# Designing a Minibinder for a DinB-like Domain

## The target and its site

Our target was a DinB-like domain-containing protein from Actinomycetes, perhaps one domain of a longer chain. Proteins of this family are typically built around a bundle of helices. The binder was a minibinder of 84 residues, with two helices, helix 1 and helix 2, supplying nearly all of its contacts.

Target sequence: MNGIDVLLDFAARPKDVLTALPSLNAEQLNQHPEGHPNSIAWLLWHTGREIDVQLSTLTGDDELWHSSQWRAALSLGDVGDSLGYGHSADDAAQIQLHDAADFDHLRSYVAATLDALAAYCGSLADNDLSDIITEYEGQPISRGTRLVSIIDDATAHLAQATYVAGMSG

Starting binder sequence: GREERRRKFELALDLIRRFLRGEQPGPPPPSGSPFGADREAAHAEANARYLIRLSRERHGDVSREELREYAEEELREQFPDFRQ

Computed backbone of the complex, before any changes:
């Protein structure tokens, strides 16, 4: 097992979490449990948007949000084009799904971003993982480290969505 | 809280400035990357790139410095607490 094999196993895991989400109605999707700003709708949207933008940067391709049907199908307005970075509770509340079709579209968007992420990981050689792609505060960031961050973040947010779904019992 | 929001704002601001100065990552350190976690940096970078894209779409073919100023203004709209 090499570094790419390990990365591919890890990259496949968020989609399993996404797929395990039950059927949810609009109230469940849009609720803000215990005063947290992040609904299931927000968590799914944020997950897809973060993968999409970060992967677009790595590949040089346009975001799926803009190049495919998802932006139009979800019709989230200008707030939907952002990422949720620094969202207040009021900002987060603007991300809402209205019916099962919206939920299906959003799940399909997140799945598409995860599929593209896995495909990118599968296109790499081990040497590519060590390439330094950026720097924060004097610390170099390798492609491998960034891919781990993207996958880890997606898993965490999808797990939060599953937890919120379970709170409604 | 407000301290976390300020950190997010300042990190994204720094990244907009770095990206639009045309800077490349520096040479790698003398041995592999020390990072095991990079989530906060990744989020701030994604936001900076979103704001740059938004600014290009709204203002078209402008100088790099003008684009930086527009992207910084969009960041201040995201964080009105820190508007000047």
């Amino acid at each position: 097992m090499n570094g790419i094999d390990v990365l591919l196993d890890f990259a496949a895991r968020p989609k399993d979490v996404l797929t395990a989400l039950p059927s949810l109605n609009a109230e469940q999707l849009n609720q803000h449990p215990e005063g947290h700003p992040n609904s299931i709708a927000w968590l799914l949207w944020h997950t897809g948007r973060e993968i999409d933008v970060q992967l677009s940067t790595l590949t040089g391709d346009d975001e799926l949000w803009h190049s495919s049907q998802w932006r139009a199908a979800l019709s989230l307005g200008d707030v939907g084009d952002s990422l949720g970075y620094g969202h207040s509770a009021d900002d987060a509340a603007q991300i809402q799904l209205h019916d099962a079709a919206d939920f299906d579209h959003l799940r399909s968007y997140v799945a598409a971003t995860l599929d593209a992420l896995a495909a990118y990981c599968g296109s790499l050689a081990d040497n590519d993982l060590s390439d330094i792609i950026t720097e924060y505060e004097g610390q170099p960031i390798s492609r491998g480290t960034r891919l781990v961050s993207i996958i880890d973040d997606a898993t965490a947010h999808l797990a939060q969505a599953t937890y919120v779904a379970g709170m409604s019992g | 809280g407000r301290e976390e929001r300020r950190r997010k704002f300042e990190l994204a601001l720094d990244l907009i400035r770095r990206f639009l100065r045309g800077e490349q990552p520096g040479p790698p350190p003398p041995s592999g990357s020390p990072f095991g976690a990079d989530r906060e940096a990744a989020h701030a970078e994604a936001n900076a790139r979103y704001l740059i894209r938004l600014s290009r779409e709204r203002h078209g073919d402008v100088s790099r410095e003008e684009l930086r100023e527009y992207a910084e203004e969009e960041l201040r709209e995201q964080f009105p607490d820190f508007r000047q």

Every structure here was predicted, and every effect on binding comes from a computed interface score, not from an experiment.

The site combined helices, strands and loops. Y85 and G86 lay in a target loop, Y136 on a strand, and R146, S149, D152 and D153 on a helix. In the starting model, the binder's helix 1 met Y85 and Y136, while helix 2 ran past R146 and the acidic residues. Each trial edited the working design, which changed only when an edit improved on it.

## The start and middle of helix 2

Trial 1 made two edits in the binder, S33N in the loop before helix 2 and A44L within that helix. The pair was computed to be strongly unfavorable, so the working design stayed as it was. S33 had no lasting contact with the target, while A44 sat against the target's Y85. With both edits in place, the model could not settle on a way to dock the binder, so there were no new contacts to read. Leucine is bulkier than alanine and may have crowded Y85, but the trial did not separate the two edits.

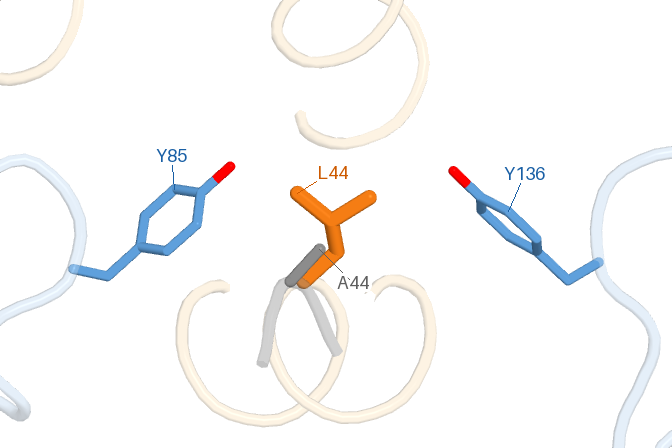
Close-up of A44L with the target's Y85 and Y136, the old side chain in gray, the new one in orange and the target's residues in blue. Throughout, dashed lines are the polar contacts of just the one model drawn; some don't hold up in repeat predictions, and the text doesn't count them.

Trial 2 was a single edit on helix 2, D38I. The edited binder was far less likely to bind, by the model, and was set aside. D38 had touched the target's I141, T145 and R146, formed a salt bridge with R146 and hydrogen-bonded to S149. With isoleucine there, no docked arrangement was predicted with confidence. The likely reason is charge: isoleucine cannot pair with a positive arginine.

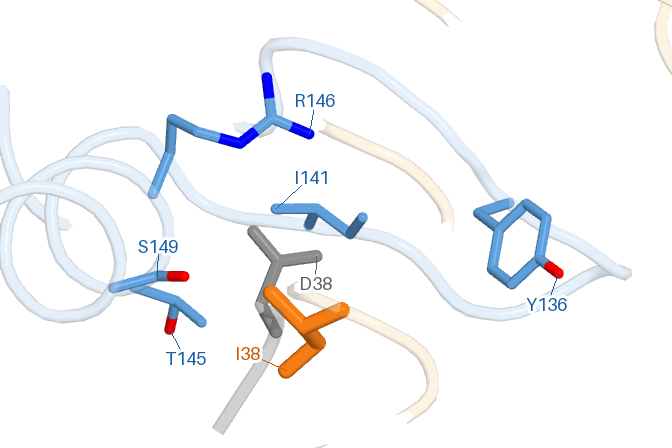
Close-up of D38I with the target's Y136, I141, T145, R146 and S149.

Trial 3 combined F35A and D38F, one helical turn apart. Together they were computed to be strongly unfavorable, and the working design was kept. F35 had rested on the target's T145, and A35 reached nothing steadily. F38 still lay against I141 and T145, but the salt bridge to R146 and the hydrogen bond to S149 were gone. An aromatic ring offers R146 no negative charge, which probably mattered, though F35A may have contributed.

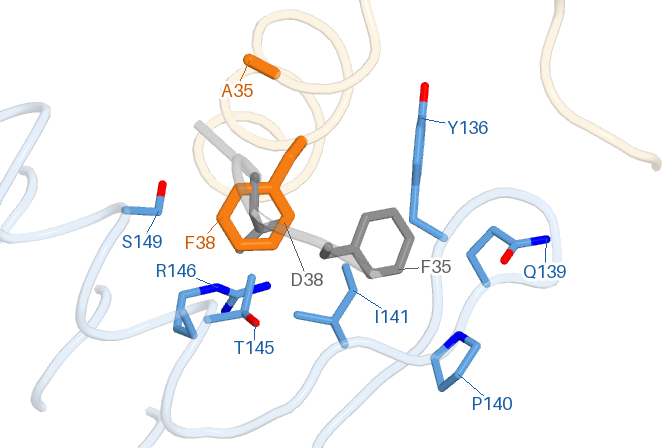
Close-up of D38F and F35A with the target's Y136, Q139, P140, I141, T145, R146 and S149.

Trial 4 tested D38Q alone. It was computed to be unfavorable, a plain loss rather than a drastic one, and was not carried forward. Q38 kept its contact with I141 and T145 but lost the salt bridge to R146 and the hydrogen bond to S149. The binder's F35 also came away from T145. Glutamine is polar but uncharged, so polarity alone seems a poor substitute for aspartate here.

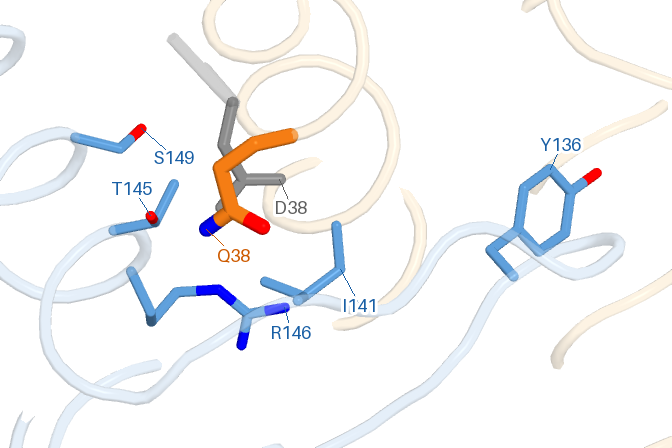
Close-up of D38Q with the target's Y136, I141, T145, R146 and S149.

Trial 5 paired F35M on helix 2 with D81E in a loop near the binder's end. This pair was computed to be favorable, and both edits entered the working design. M35 left T145 and settled against the target's V148 instead. Position 81 made no steady contact with the target before or after. Methionine and valine are both nonpolar, so the new contact is reasonable, but the contacts do not show which edit brought the gain.

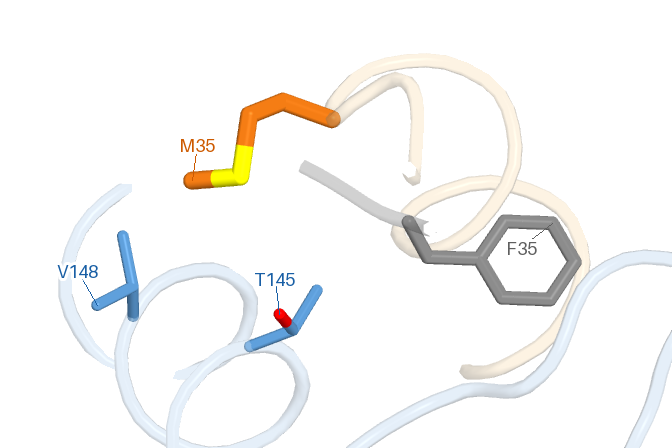
Close-up of F35M with the target's T145 and V148, the old binder laid onto the new pose.

Trial 6 joined D38L to Y50L, both on helix 2. The result was much less likely to bind, by the model, and the working design did not change. L38 turned to the target's Y136 and lost its partners at R146 and S149. L50 kept S82 and L83, gave up D81 and gained V53. H43 picked up a hydrogen bond to E50, yet L11, M35 and A46 lost their contacts with Y136, V148 and V53. Losing the negative charge at 38 is again a likely cause, but the share due to Y50L is unknown.

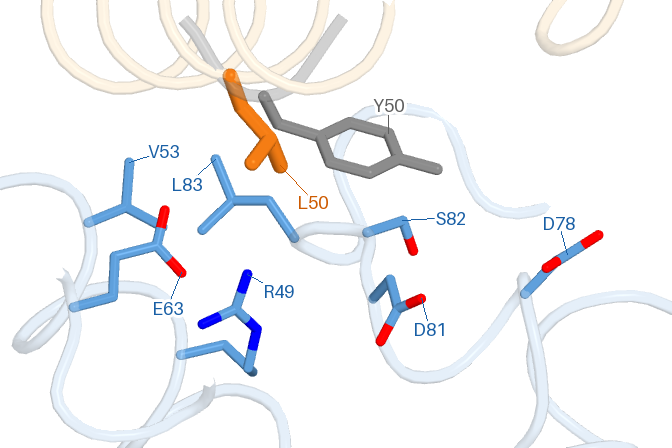
Close-up of Y50L with the target's R49, V53, E63, D78, D81, S82 and L83.

## The charges facing R146

Trial 7 changed R7K on helix 1 and E45V on helix 2. The combination was computed to be strongly unfavorable and was dropped. R7 had no steady contact in the working model, whereas E45 formed a salt bridge with the target's R146. Once edited, the binder had no reliably predicted placement. Valine cannot carry glutamate's charge, which may explain the loss, although R7K was never tested apart from it.

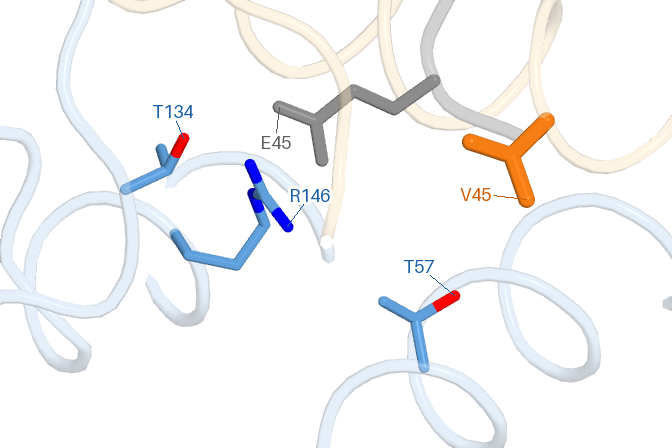
Close-up of E45V with the target's T57, T134 and R146.

Trial 8 brought together K8N on helix 1 and D38K on helix 2. By the model, this version was far less likely to bind, so the previous binder remained the working design. K8 had lain against the target's Y85 and hydrogen-bonded to it through its own backbone, while D38 had held R146 and S149. The prediction gave no trustworthy pose for the edited pair. Lysine would place one positive charge near another at R146, a probable source of repulsion, but K8N could also have done harm.

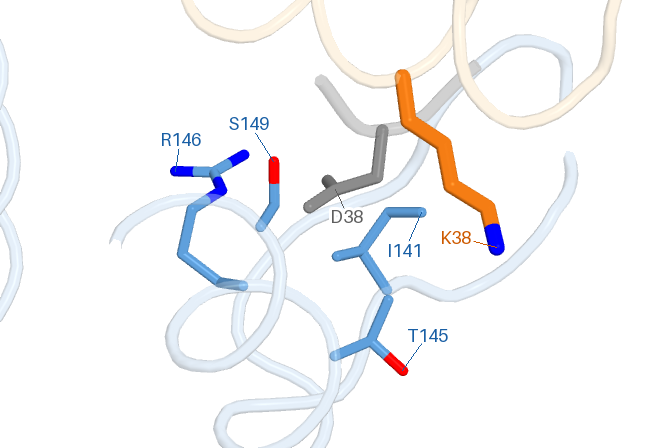
Close-up of D38K with the target's I141, T145, R146 and S149.

Trial 9 tried D38N with E45H, altering both acidic partners of R146 at once. It was computed to be strongly unfavorable, and neither edit was kept. Before, D38 and E45 had each formed a salt bridge with that arginine. Afterward, the model found no dependable docking. Asparagine is close to aspartate in size but has no charge, and histidine is not acidic, so R146 probably lost its negative partners. The split between the two edits cannot be told.

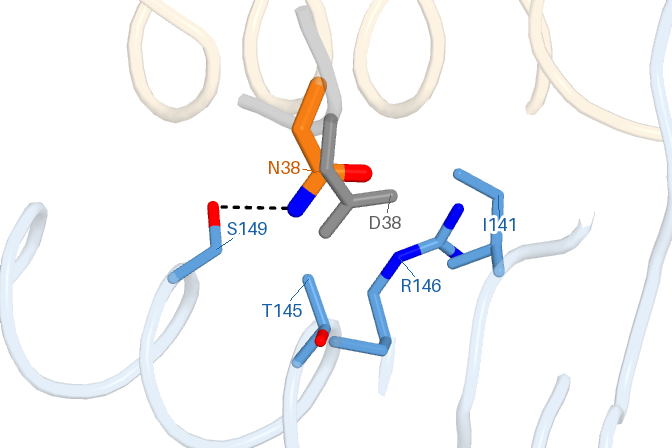
Close-up of D38N with the target's I141, T145, R146 and S149.

## Y136 and the start of helix 2

Trial 10 edited both helices, with L11V on helix 1 and A44Y on helix 2. The double edit was much less likely to bind, by the model, and was left out. L11 had rested on the target's Y136, and A44 on Y85. No confident placement emerged to show what replaced those contacts. Tyrosine is far larger than alanine and may not have fitted beside Y85, while valine is smaller than leucine, so either edit could be to blame.

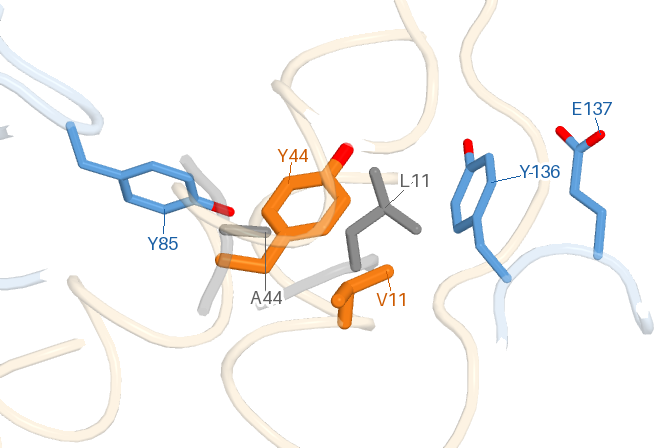
Close-up of A44Y and L11V with the target's Y85, Y136 and E137.

Trial 11 returned to position 35 with M35A alone. It was computed to be favorable, and A35 joined the working design. The contact with the target's V148 disappeared, and so did a salt bridge between the binder's R58 and D78. In return, H43 now sat against D153. These contacts do not fully explain the gain, but a small side chain was evidently acceptable at this spot. Trial 3 had also placed alanine here, but beside D38F.

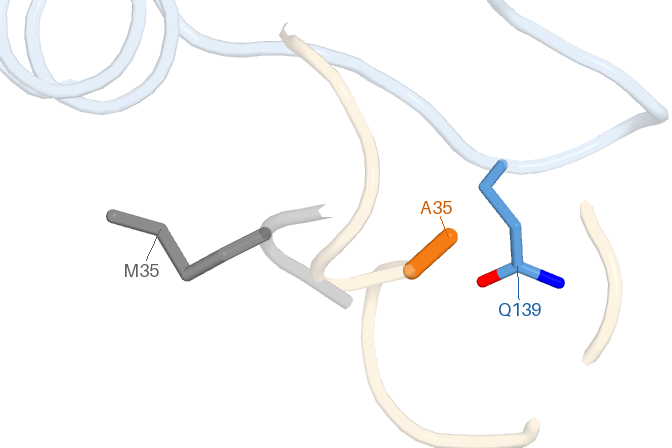
Close-up of M35A with the target's Q139, the old binder laid onto the new pose.

## The loop before helix 2

Trial 12 combined S33D and P34G, where the loop meets helix 2. The pair was computed to be neutral, so the working design stayed put. S33 and P34 had only grazed the target's Q139. D33 did the same, and G34 added faint contact with P140 and I141. The R58 salt bridge with D78 returned, without a predicted benefit. Such slight contacts at the rim probably carry little weight.

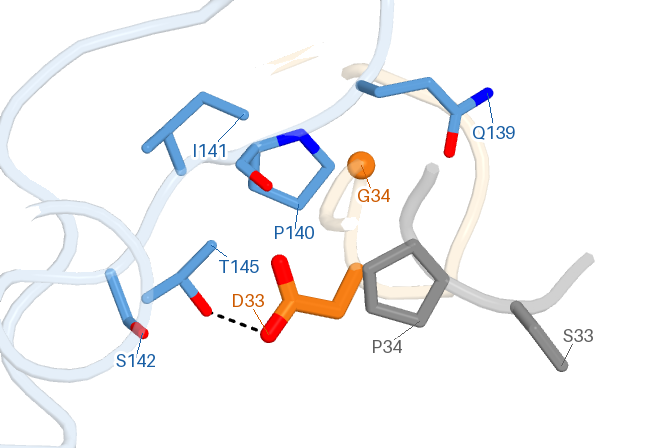
Close-up of P34G and S33D with the target's Q139, P140, I141, S142 and T145.

Trial 13 paired P29V in the loop with E40D on helix 2. Binding was about equally likely, by the model, and the edits were not adopted. P29 had touched the target's P140, and V29 held nothing steadily. E40 had hydrogen-bonded to Y136, and the shorter D40 did not. R39 also lost its contact with S149. Aspartate keeps the charge but has less reach, which may be why the hydrogen bond vanished; its loss had no clear predicted cost.

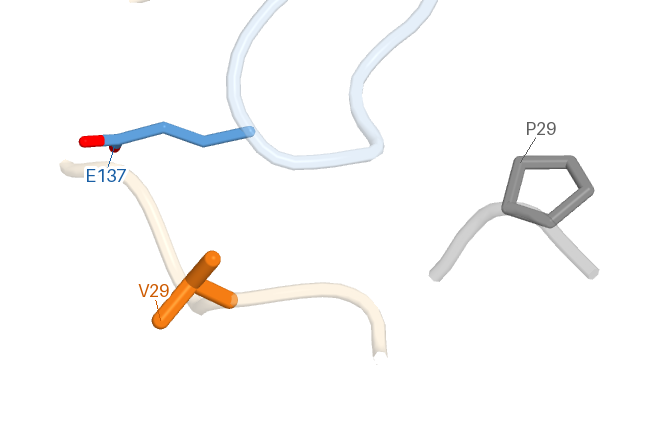
Close-up of P29V with the target's E137, the old binder laid onto the new pose.

Trial 14 introduced D14N on helix 1 and P30S in the loop. Together they were computed to be favorable, and both were carried forward. D14 had no steady contact with the target, and neither did N14. P30 had skimmed Q139, and S30 let it go. The visible gain was nearby, where R18 added a hydrogen bond to the target's T134. Removing a negative charge one helical turn away may have freed R18 for this, but P30S cannot be ruled out as the source.

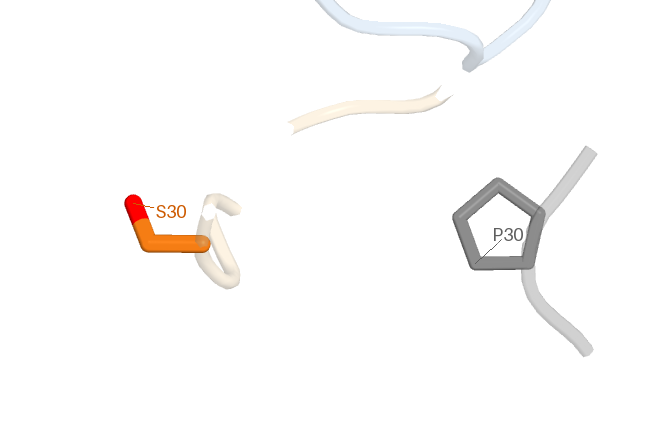
Close-up of P30S, the old binder laid onto the new pose, with no target residue close enough to be drawn.

## Helix 1 beside Y85 and E135

Trial 15 made two edits on helix 1, K8A and R18K. The pair was computed to be strongly unfavorable, and the working design was retained. A8 still touched the target's Y85 but lost its backbone hydrogen bond. K18 lost the hydrogen bonds that R18 had made to T134 and to the backbone of E135. Nearby, R5 let go of G86, and R7 lost both Y136 and E137. New contacts from S31, H43 and A46 did not make up for this in the prediction. Lysine keeps the positive charge but has fewer hydrogen-bonding groups than arginine, a likely part of the loss.

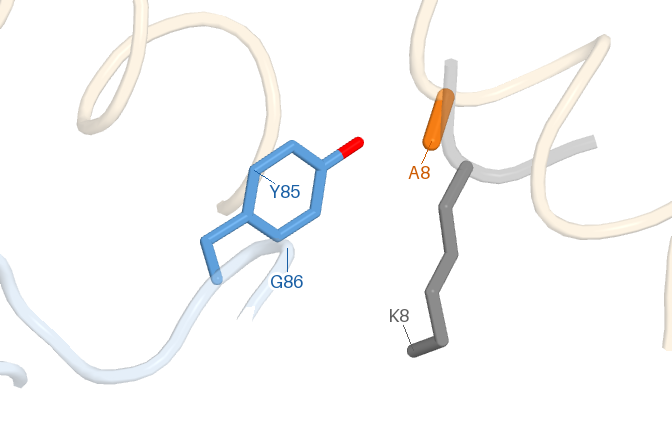
Close-up of K8A with the target's Y85 and G86.

The overall best was therefore the working design left by trial 14. It carried D14N, P30S, F35A and D81E relative to the start, and was computed to be far more favorable.

Final binder sequence: GREERRRKFELALNLIRRFLRGEQPGPPPSSGSPAGADREAAHAEANARYLIRLSRERHGDVSREELREYAEEELREQFPEFRQ

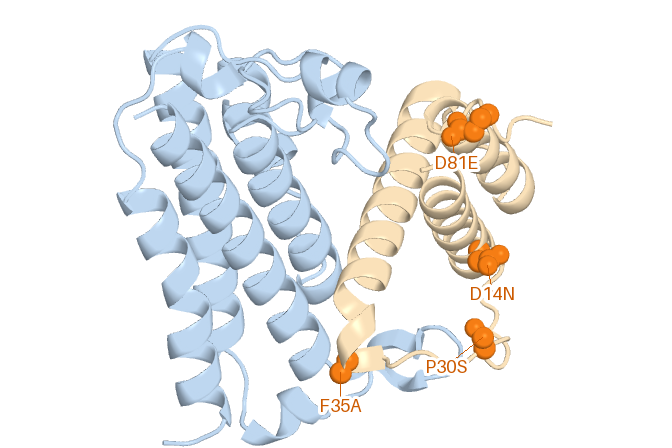
The whole final complex, with the target in pale blue, the binder in pale orange and the side chains that differ from the start shown as orange spheres.

## What this target wants from a binder

The predictions favor, above all, an aspartate at binder position 38, facing the target's R146 and S149. Isoleucine and glutamine each lost ground there alone, and phenylalanine, leucine, lysine and asparagine did so in company. A negative charge at 45 also seems worth keeping, though E45 was never edited by itself.

On helix 1, arginine at 18 suits T134 and the backbone of E135, while K8 and L11 serve Y85 and Y136. Those three were tested only in pairs, so their separate weights remain open. At 44, beside Y85, small alanine is the safer choice; leucine and tyrosine both appeared in losing pairs. Position 35 favors alanine over methionine, provided D38 stays.

In the final model, R39 meets D152 and D153, and R53 meets D62 and E63, so positive side chains match those acidic patches, although neither arginine was tested. The rim looks more forgiving: the edits at 33 and 34 in trial 12, and at 29 and 40 in trial 13, changed little. What to avoid is an uncharged or positive residue facing R146, and, more tentatively, bulk against Y85.